# Editing a nanobody against an oxidized purine nucleoside triphosphate hydrolase

The starting design is a nanobody that sits across several strands of its target, an oxidized purine nucleoside triphosphate hydrolase from Candidatus Sungbacteria. No experimental measurements are involved: structures and binding outcomes alike are computational predictions.

Target sequence: MDLSTHYTLCIVVDGGRVLLGEKKTGWGQGDWNAFGGRVEAGESNEQAMSRELFEEVGLRAVLSRPCGKIIGDFQPSGEQATVHLYIVSAFAGEPHESDEMRPQWFSADNLPLDRMWKGDRLWFQGVIAGKSVYGHIHYADEREFISSNLTWVDK

Starting nanobody: QVKLQESGGGLVQPGESLTLSCAVSVRGWMNEEAGWYRQAPGKQREMVASIYGRPFYFYLDSVKGRFTVSRDNTKNTVKLQMNSLKPEDTAIYYCNALRIMTPDIKTYWGQGTQVTVSS

Folding the sequences together gives this model.
Amino acid sequence: MDLSTHYTLCIVVDGGRVLLGEKKTGWGQGDWNAFGGRVEAGESNEQAMSRELFEEVGLRAVLSRPCGKIIGDFQPSGEQATVHLYIVSAFAGEPHESDEMRPQWFSADNLPLDRMWKGDRLWFQGVIAGKSVYGHIHYADEREFISSNLTWVDK
Amino acid sequence: QVKLQESGGGLVQPGESLTLSCAVSVRGWMNEEAGWYRQAPGKQREMVASIYGRPFYFYLDSVKGRFTVSRDNTKNTVKLQMNSLKPEDTAIYYCNALRIMTPDIKTYWGQGTQVTVSS
Repeated sequence: MDLSTHYTLCIVVDGGRVLLGEKKTGWGQGDWNAFGGRVEAGESNEQAMSRELFEEVGLRAVLSRPCGKIIGDFQPSGEQATVHLYIVSAFAGEPHESDEMRPQWFSADNLPLDRMWKGDRLWFQGVIAGKSVYGHIHYADEREFISSNLTWVDK
Repeated sequence: QVKLQESGGGLVQPGESLTLSCAVSVRGWMNEEAGWYRQAPGKQREMVASIYGRPFYFYLDSVKGRFTVSRDNTKNTVKLQMNSLKPEDTAIYYCNALRIMTPDIKTYWGQGTQVTVSS
């Protein structure tokens, strides 16, 4: 039995830059996110990663690799999210704005950390530097960071 | 094969106590994170109590002071002591355990054990 919900999250990188999407509406409006979403029934993680990247910013991944797996627990709701992380280092197409997100390139040295989800701050720079991350993050339901237990693996 | 096995559920009267136990059948697990969740019919699941590091614990506000989560490393089990039970504690209780095996992390869920508190 697996009561965790599965998500993908991909980080698009190009020449020391990282592509992020500003959320335009709803929950987390104004935050900068990597691209991803829920793994649907019958999809592999790679299929979900590719579908969400295309839907959100119009890119097709050409070269990708897994770069980690993070399990998030939310209290008190008891939701558990298993997030499969990917780096996309080659892609086709040009980023375009969707109804949900406005894409923008950032220097890897100047990420908009104060406008990103607080849990993402814990691992984002490590994975863009080429490491892989595995671990567990505890949140309150309002996306407040409580604690983490992360393990790092060099590429 | 990792297996979580809950036990200790049952039917009790208000004010009584139960001890839930979760046996984890994996060698070397004892420092991993674990917790107890519950779900009543028609309601969203909630995290009741967890151990996510030493000495870090979480308790749902409605059970604080009544429930205690603990770990028995000699028996590779996680326990939930449930005192002063109330009808609103009626639910299926699930054990969850996390295991880090670099380069991976996995989550495991038990089948659940019913706790029913009647008047």

Numbering runs sequentially along each chain, without an antibody scheme. The nanobody's CDR3 lies against target Lys69, Ile71, Gln80 and Tyr134 to His136. CDR1 meets His136, CDR2 reaches His138, Gln75 and Pro76, and the framework covers the target's N-terminus and parts of the stretch from Asp73 to Gln80. Each mutant is made from, and compared with, the best design so far, called the incumbent. Edited residues always belong to the nanobody, and their contact partners to the target.

Mutant 1. The edit is p.Ile105Asp in CDR3. Ile105 packs against Lys69, Ile71, Gly135 and His136, and its backbone hydrogen-bonds to Lys69. Predicted binding is far lower, and no reliable pose emerges. A carboxylate is probably costly where a hydrocarbon side chain covered Ile71, even with a lysine nearby.

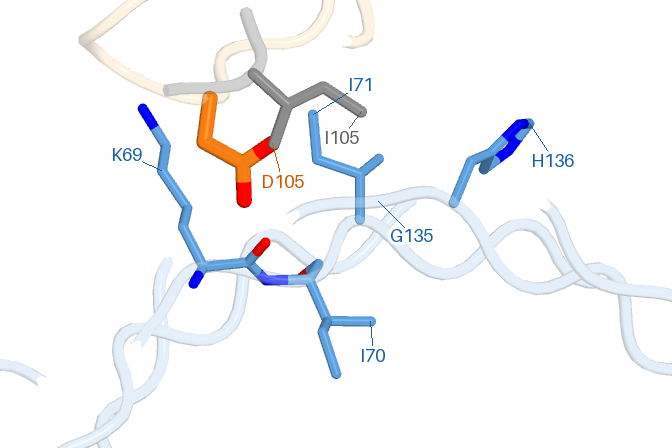
Close-up of p.Ile105Asp with target Lys69, Ile71, Gly135 and His136, showing the old side chain in gray, the new one in orange and target residues in blue. Here and below, any dashes link polar atoms that lie close in one sampled model; the text counts only contacts that most of the models share.

Mutant 2. This pairs p.Tyr52His in CDR2 with p.Thr102Leu in CDR3. Tyr52 rests on His138, Ile146 and Ser147, while Thr102 grazes Thr151 and Val153. The computed outcome is a loss of binding. Leu102 packs on Tyr134, Thr151 and Val153, but His52 keeps only His138, now with a hydrogen bond. Framework Trp109 also loses its hydrogen bond to Gln80. The smaller ring's reduced reach may matter, though the edits cannot be separated.

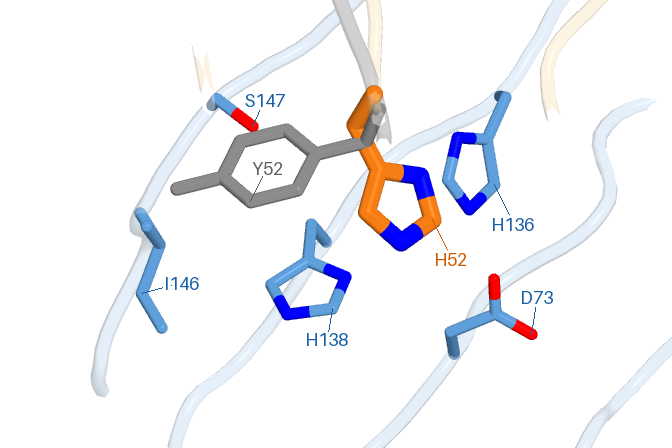
Close-up of p.Tyr52His with target His138, Ile146 and Ser147.

Mutant 3. Here p.Ile105Leu joins p.Thr107Phe. Ile105 covers the patch around Ile71, and Thr107 touches both Ile71 and Gln80, hydrogen-bonding to the latter. When the pair is modeled, the complex is greatly destabilized and has no dependable pose. Leucine branches differently, while phenylalanine adds bulk and removes a hydroxyl. Either could spoil the fit.

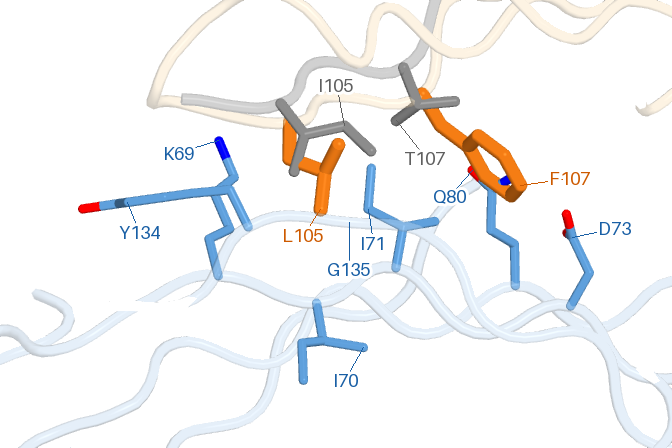
Close-up of p.Ile105Leu and p.Thr107Phe with target Lys69, Ile71 and Gln80.

Mutant 4. The edits are p.Phe58Tyr in CDR2 and p.Asp104Ser in CDR3. Phe58 lies on Gln75 and Pro76, and Asp104 forms a salt bridge with Lys69. This mutant is predicted to associate far less readily than the incumbent, and its placement is uncertain. Serine cannot make the salt bridge, a plausible cause, but the added hydroxyl at 58 may also contribute.

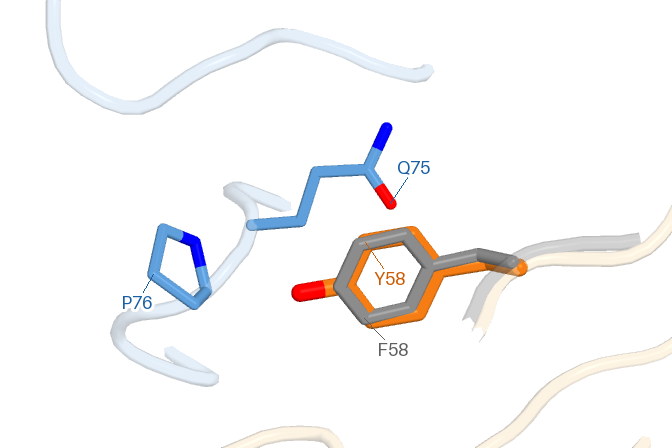
Close-up of p.Phe58Tyr with target Gln75 and Pro76.

Mutant 5. The edit p.Leu98Asn changes a CDR3 residue that packs on Ile71 and His136. Predicted binding is much lower, with no trustworthy pose. Asparagine is close to leucine in size, so polarity is the likely problem: an amide sheds water at a cost that Ile71 cannot repay with hydrogen bonds.

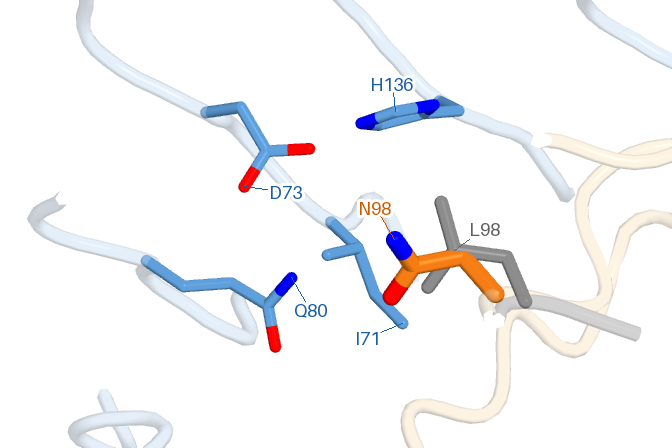
Close-up of p.Leu98Asn with target Ile71 and His136.

Mutant 6. Next, p.Leu98Ile replaces the same leucine against Ile71 and His136. The modeled outcome is a gain in binding, and this mutant becomes the incumbent. Ile98 keeps both partners, and nanobody Ile105 now also reaches Tyr134. The site seems to want a nonpolar side chain, and branching nearer the backbone may help CDR3 settle.

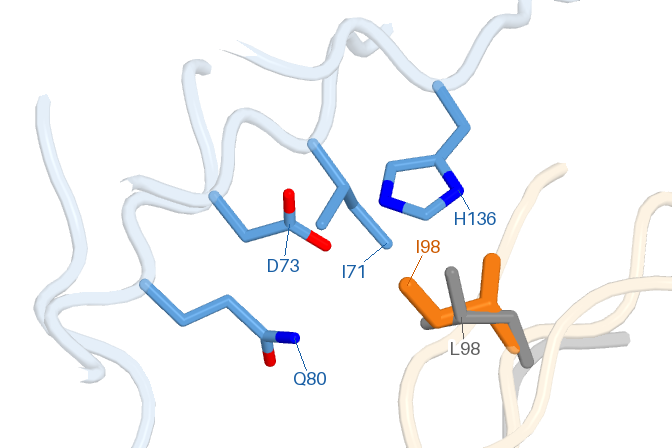
Close-up of p.Leu98Ile with target Ile71 and His136.

Mutant 7. This combines p.Pro103Leu and p.Ile105Asp. Pro103 packs on Tyr134 and makes a backbone hydrogen bond to it, while Ile105 spans Lys69, Ile71 and Tyr134 to His136. In the model, the complex is severely destabilized, leaving no credible pose. Asp105 was already very damaging alone, so little can be inferred about the proline.

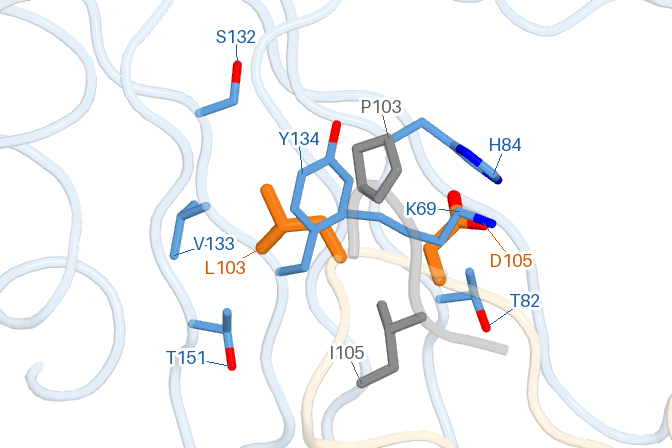
Close-up of p.Pro103Leu and p.Ile105Asp with target Lys69, Tyr134 and Thr151.

Mutant 8. The edit p.Lys106Tyr alters a CDR3 residue that only brushes Lys69 and Ile71. The mutant is expected to associate about as readily as the incumbent, which stays. Tyr106 is just as peripheral, which probably explains the tolerance. Elsewhere, nanobody Asp104 gains contact with Tyr134, while a few interactions lapse, including Pro103's hydrogen bond.

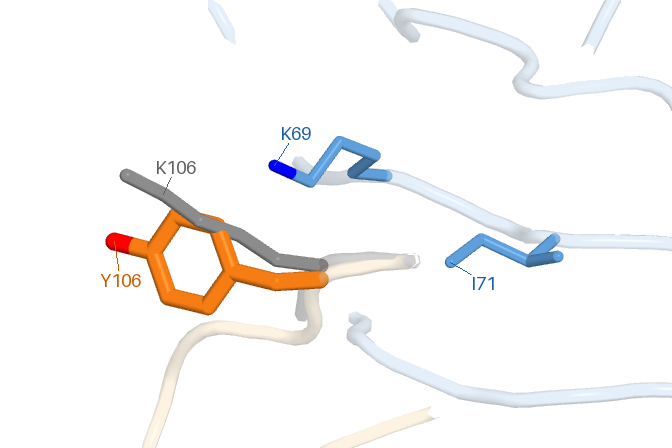
Close-up of p.Lys106Tyr with target Lys69 and Ile71.

Mutant 9. With p.Tyr52Asp, the change falls on the ring resting against His138 and Ile146. Computed binding is far lower. Asp52 finds no stable partner, nanobody Met47, Phe58 and Leu60 lose their interactions with Pro76, and nanobody Glu33 ends up near the like-charged target Asp73. Removing the ring and adding negative charge apparently disturbs this whole side of the interface.

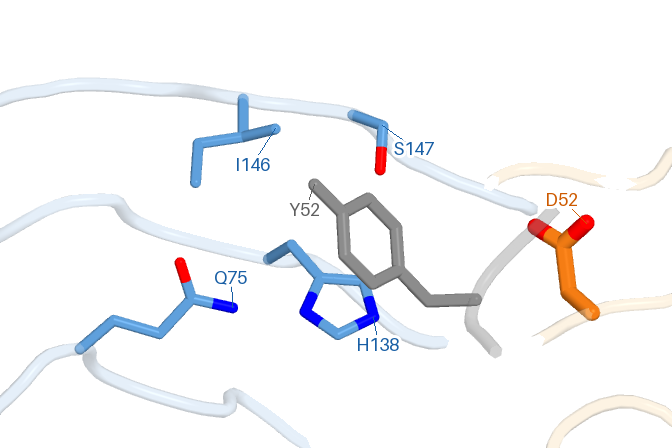
Close-up of p.Tyr52Asp with target His138, Ile146 and Ser147.

Mutant 10. The edits are p.Glu33Gln in CDR1 and p.Phe56Tyr in CDR2. In the incumbent, Glu33 packs on His136 and hydrogen-bonds to His138, while Phe56 has no consistent partner. The predicted outcome is a gain in binding, and both edits carry forward. Gln33 retains His136, and Tyr56 packs on His138. Nanobody Tyr52 trades Ile146 for contact with His136 and a hydrogen bond to His138. Less negative charge near Asp73 may help, as may the new packing, but neither edit is tested alone.

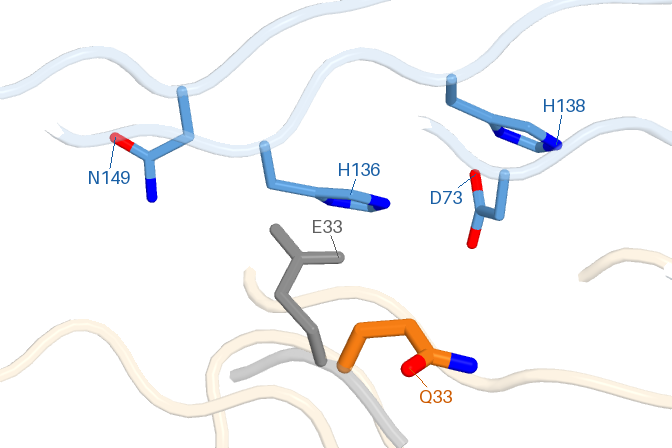
Close-up of p.Glu33Gln with target Asp73, His136 and His138.

Mutant 11. The edit p.Ile105Gln returns to the isoleucine against Lys69, Ile71, Gly135 and His136. When it is modeled, the complex is strongly destabilized and no pose is convincing. Glutamine is neutral, so aspartate's charge is unlikely to be the whole story at this position. Losing isoleucine's compact, nonpolar shape is the more general explanation.

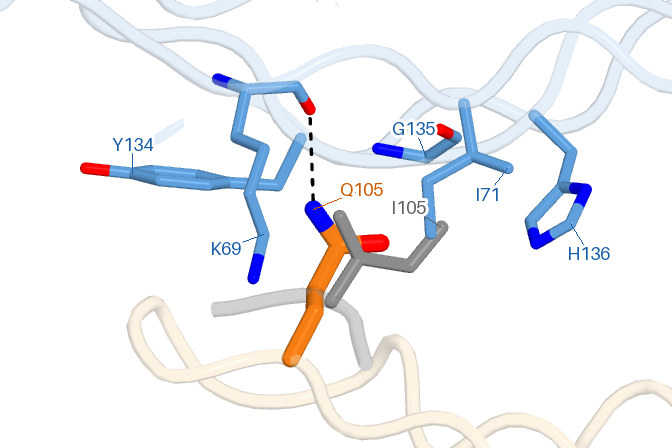
Close-up of p.Ile105Gln with target Lys69, Ile71, Gly135 and His136.

Mutant 12. Here p.Phe58Ile replaces the ring lying on Gln75 and Pro76. The mutant is predicted to associate much less readily than the incumbent. Ile58 touches His138 instead, and framework Met47 and Arg45 lose hydrogen bonds to the backbone of Pro76 and Gly78, respectively. New contacts elsewhere do not compensate. Hydrophobicity alone seems insufficient, perhaps because phenylalanine's flat face suits the proline.

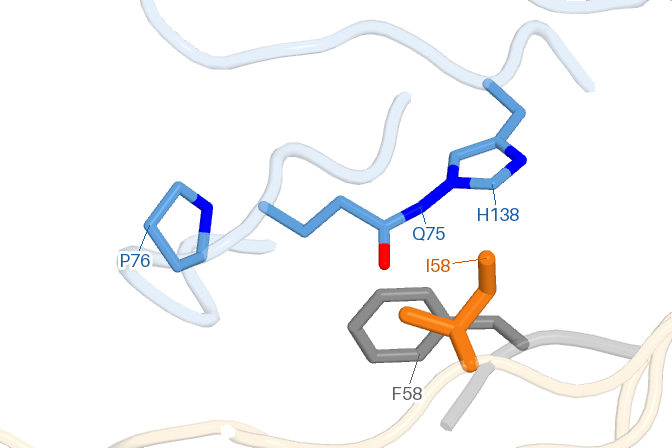
Close-up of p.Phe58Ile with target Gln75, Pro76 and His138.

Mutant 13. This pairs p.Tyr52Phe with p.Phe58His. Tyr52 packs on His136 and His138 and hydrogen-bonds to the latter, while Phe58 covers Gln75 and Pro76. Modeled binding is far lower. Phe52 keeps only its packing on His138. His58 hydrogen-bonds to Gln75 and touches His138 but leaves Pro76, as does Met47's backbone hydrogen bond. The missing hydroxyl, the smaller and more polar ring at 58, or both could be responsible.

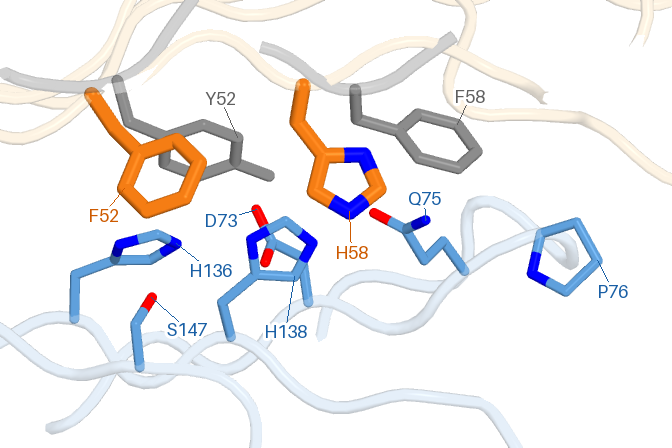
Close-up of p.Tyr52Phe and p.Phe58His with target Gln75, Pro76, His136 and His138.

Mutant 14. The edits are p.Asp104Glu and p.Lys106Tyr. Asp104 forms the salt bridge with Lys69, and Lys106 skims Ile71. The computed outcome is a gain in binding, making this the incumbent. Glu104 keeps the bridge and packs on Tyr134, while Tyr106 stays marginal. Nanobody Pro103 picks up Val153, though CDR3 contacts with Asn149 and Thr151 disappear. Tyr106 alone changed little in an earlier background, which hints at glutamate's extra reach, but the pair may act together.

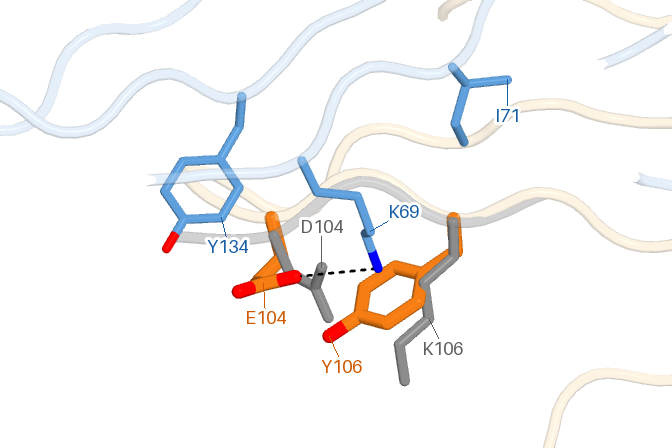
Close-up of p.Asp104Glu and p.Lys106Tyr with target Lys69, Ile71 and Tyr134.

Mutant 15. This combines p.Phe58Glu and p.Ile105Thr. Phe58 sits on Gln75 and Pro76, while Ile105 packs on Ile71, Gly135 and His136 and hydrogen-bonds to Lys69 through its backbone. In the model, the complex is greatly destabilized and cannot be placed reliably. Both edits put polar groups where nonpolar ones packed, so either may be enough.

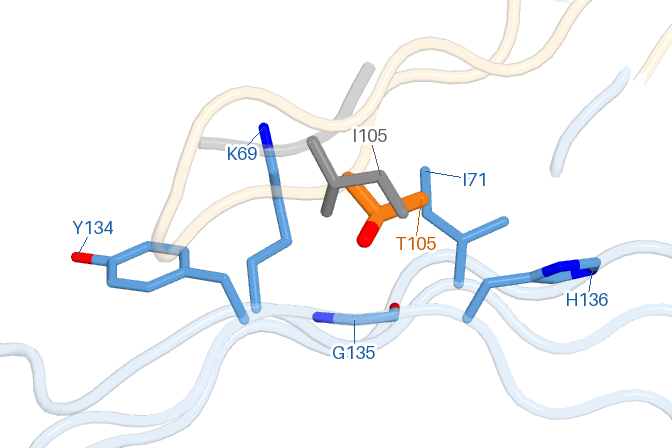
Close-up of p.Ile105Thr with target Lys69, Ile71, Gly135 and His136.

Mutant 16. The edits are p.Gln33Glu and p.Tyr52Trp. Gln33 now makes only glancing contact with His136, while Tyr52 packs on His136 and His138 and hydrogen-bonds to Asp73 and His138. The mutant is expected to associate far less readily than the incumbent, and no clear pose is found. Tryptophan is bulkier and lacks the hydroxyl, and glutamate restores charge near Asp73. Their separate effects are unknown.

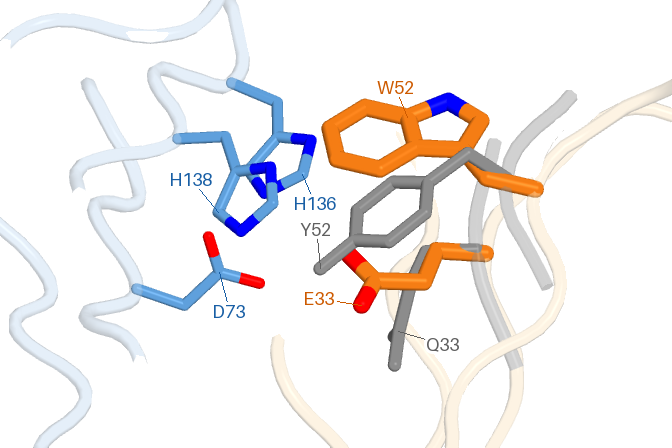
Close-up of p.Gln33Glu and p.Tyr52Trp with target Asp73, His136 and His138.

The best design overall is mutant 14, carrying p.Glu33Gln, p.Phe56Tyr, p.Leu98Ile, p.Asp104Glu and p.Lys106Tyr. It is predicted to bind far better than the start, with a confidently modeled interface.

Final nanobody: QVKLQESGGGLVQPGESLTLSCAVSVRGWMNEQAGWYRQAPGKQREMVASIYGRPYYFYLDSVKGRFTVSRDNTKNTVKLQMNSLKPEDTAIYYCNAIRIMTPEIYTYWGQGTQVTVSS

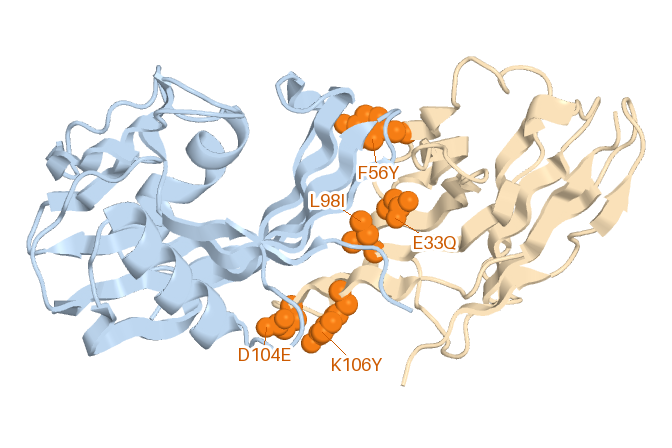
The whole final complex, with the target in pale blue, the nanobody in pale orange and side chains that differ from the start as orange spheres.

The predictions favor a binder that covers target Ile71 and His136 with compact hydrophobic side chains, isoleucine at both 98 and 105. They favor an acid at 104, glutamate in the best design, pairing with Lys69. In CDR2, they favor Tyr52 bonding to Asp73 and His138, and Phe58 lying on Gln75 and Pro76. Gln33 and Tyr56 are supported as a pair, while 106 accepts lysine or tyrosine.

The modeled interface also rests on nanobody Glu32 against His136 and Asn149, Arg45 and Met47 bonding to the target backbone, and Asn96, Thr107 and Trp109 bonding to Gln80, though none of these is tested alone. The changes to avoid, on these predictions, are polar side chains at 98 or 105, losing the ring at 52 or 58, and probably negative charge near target Asp73.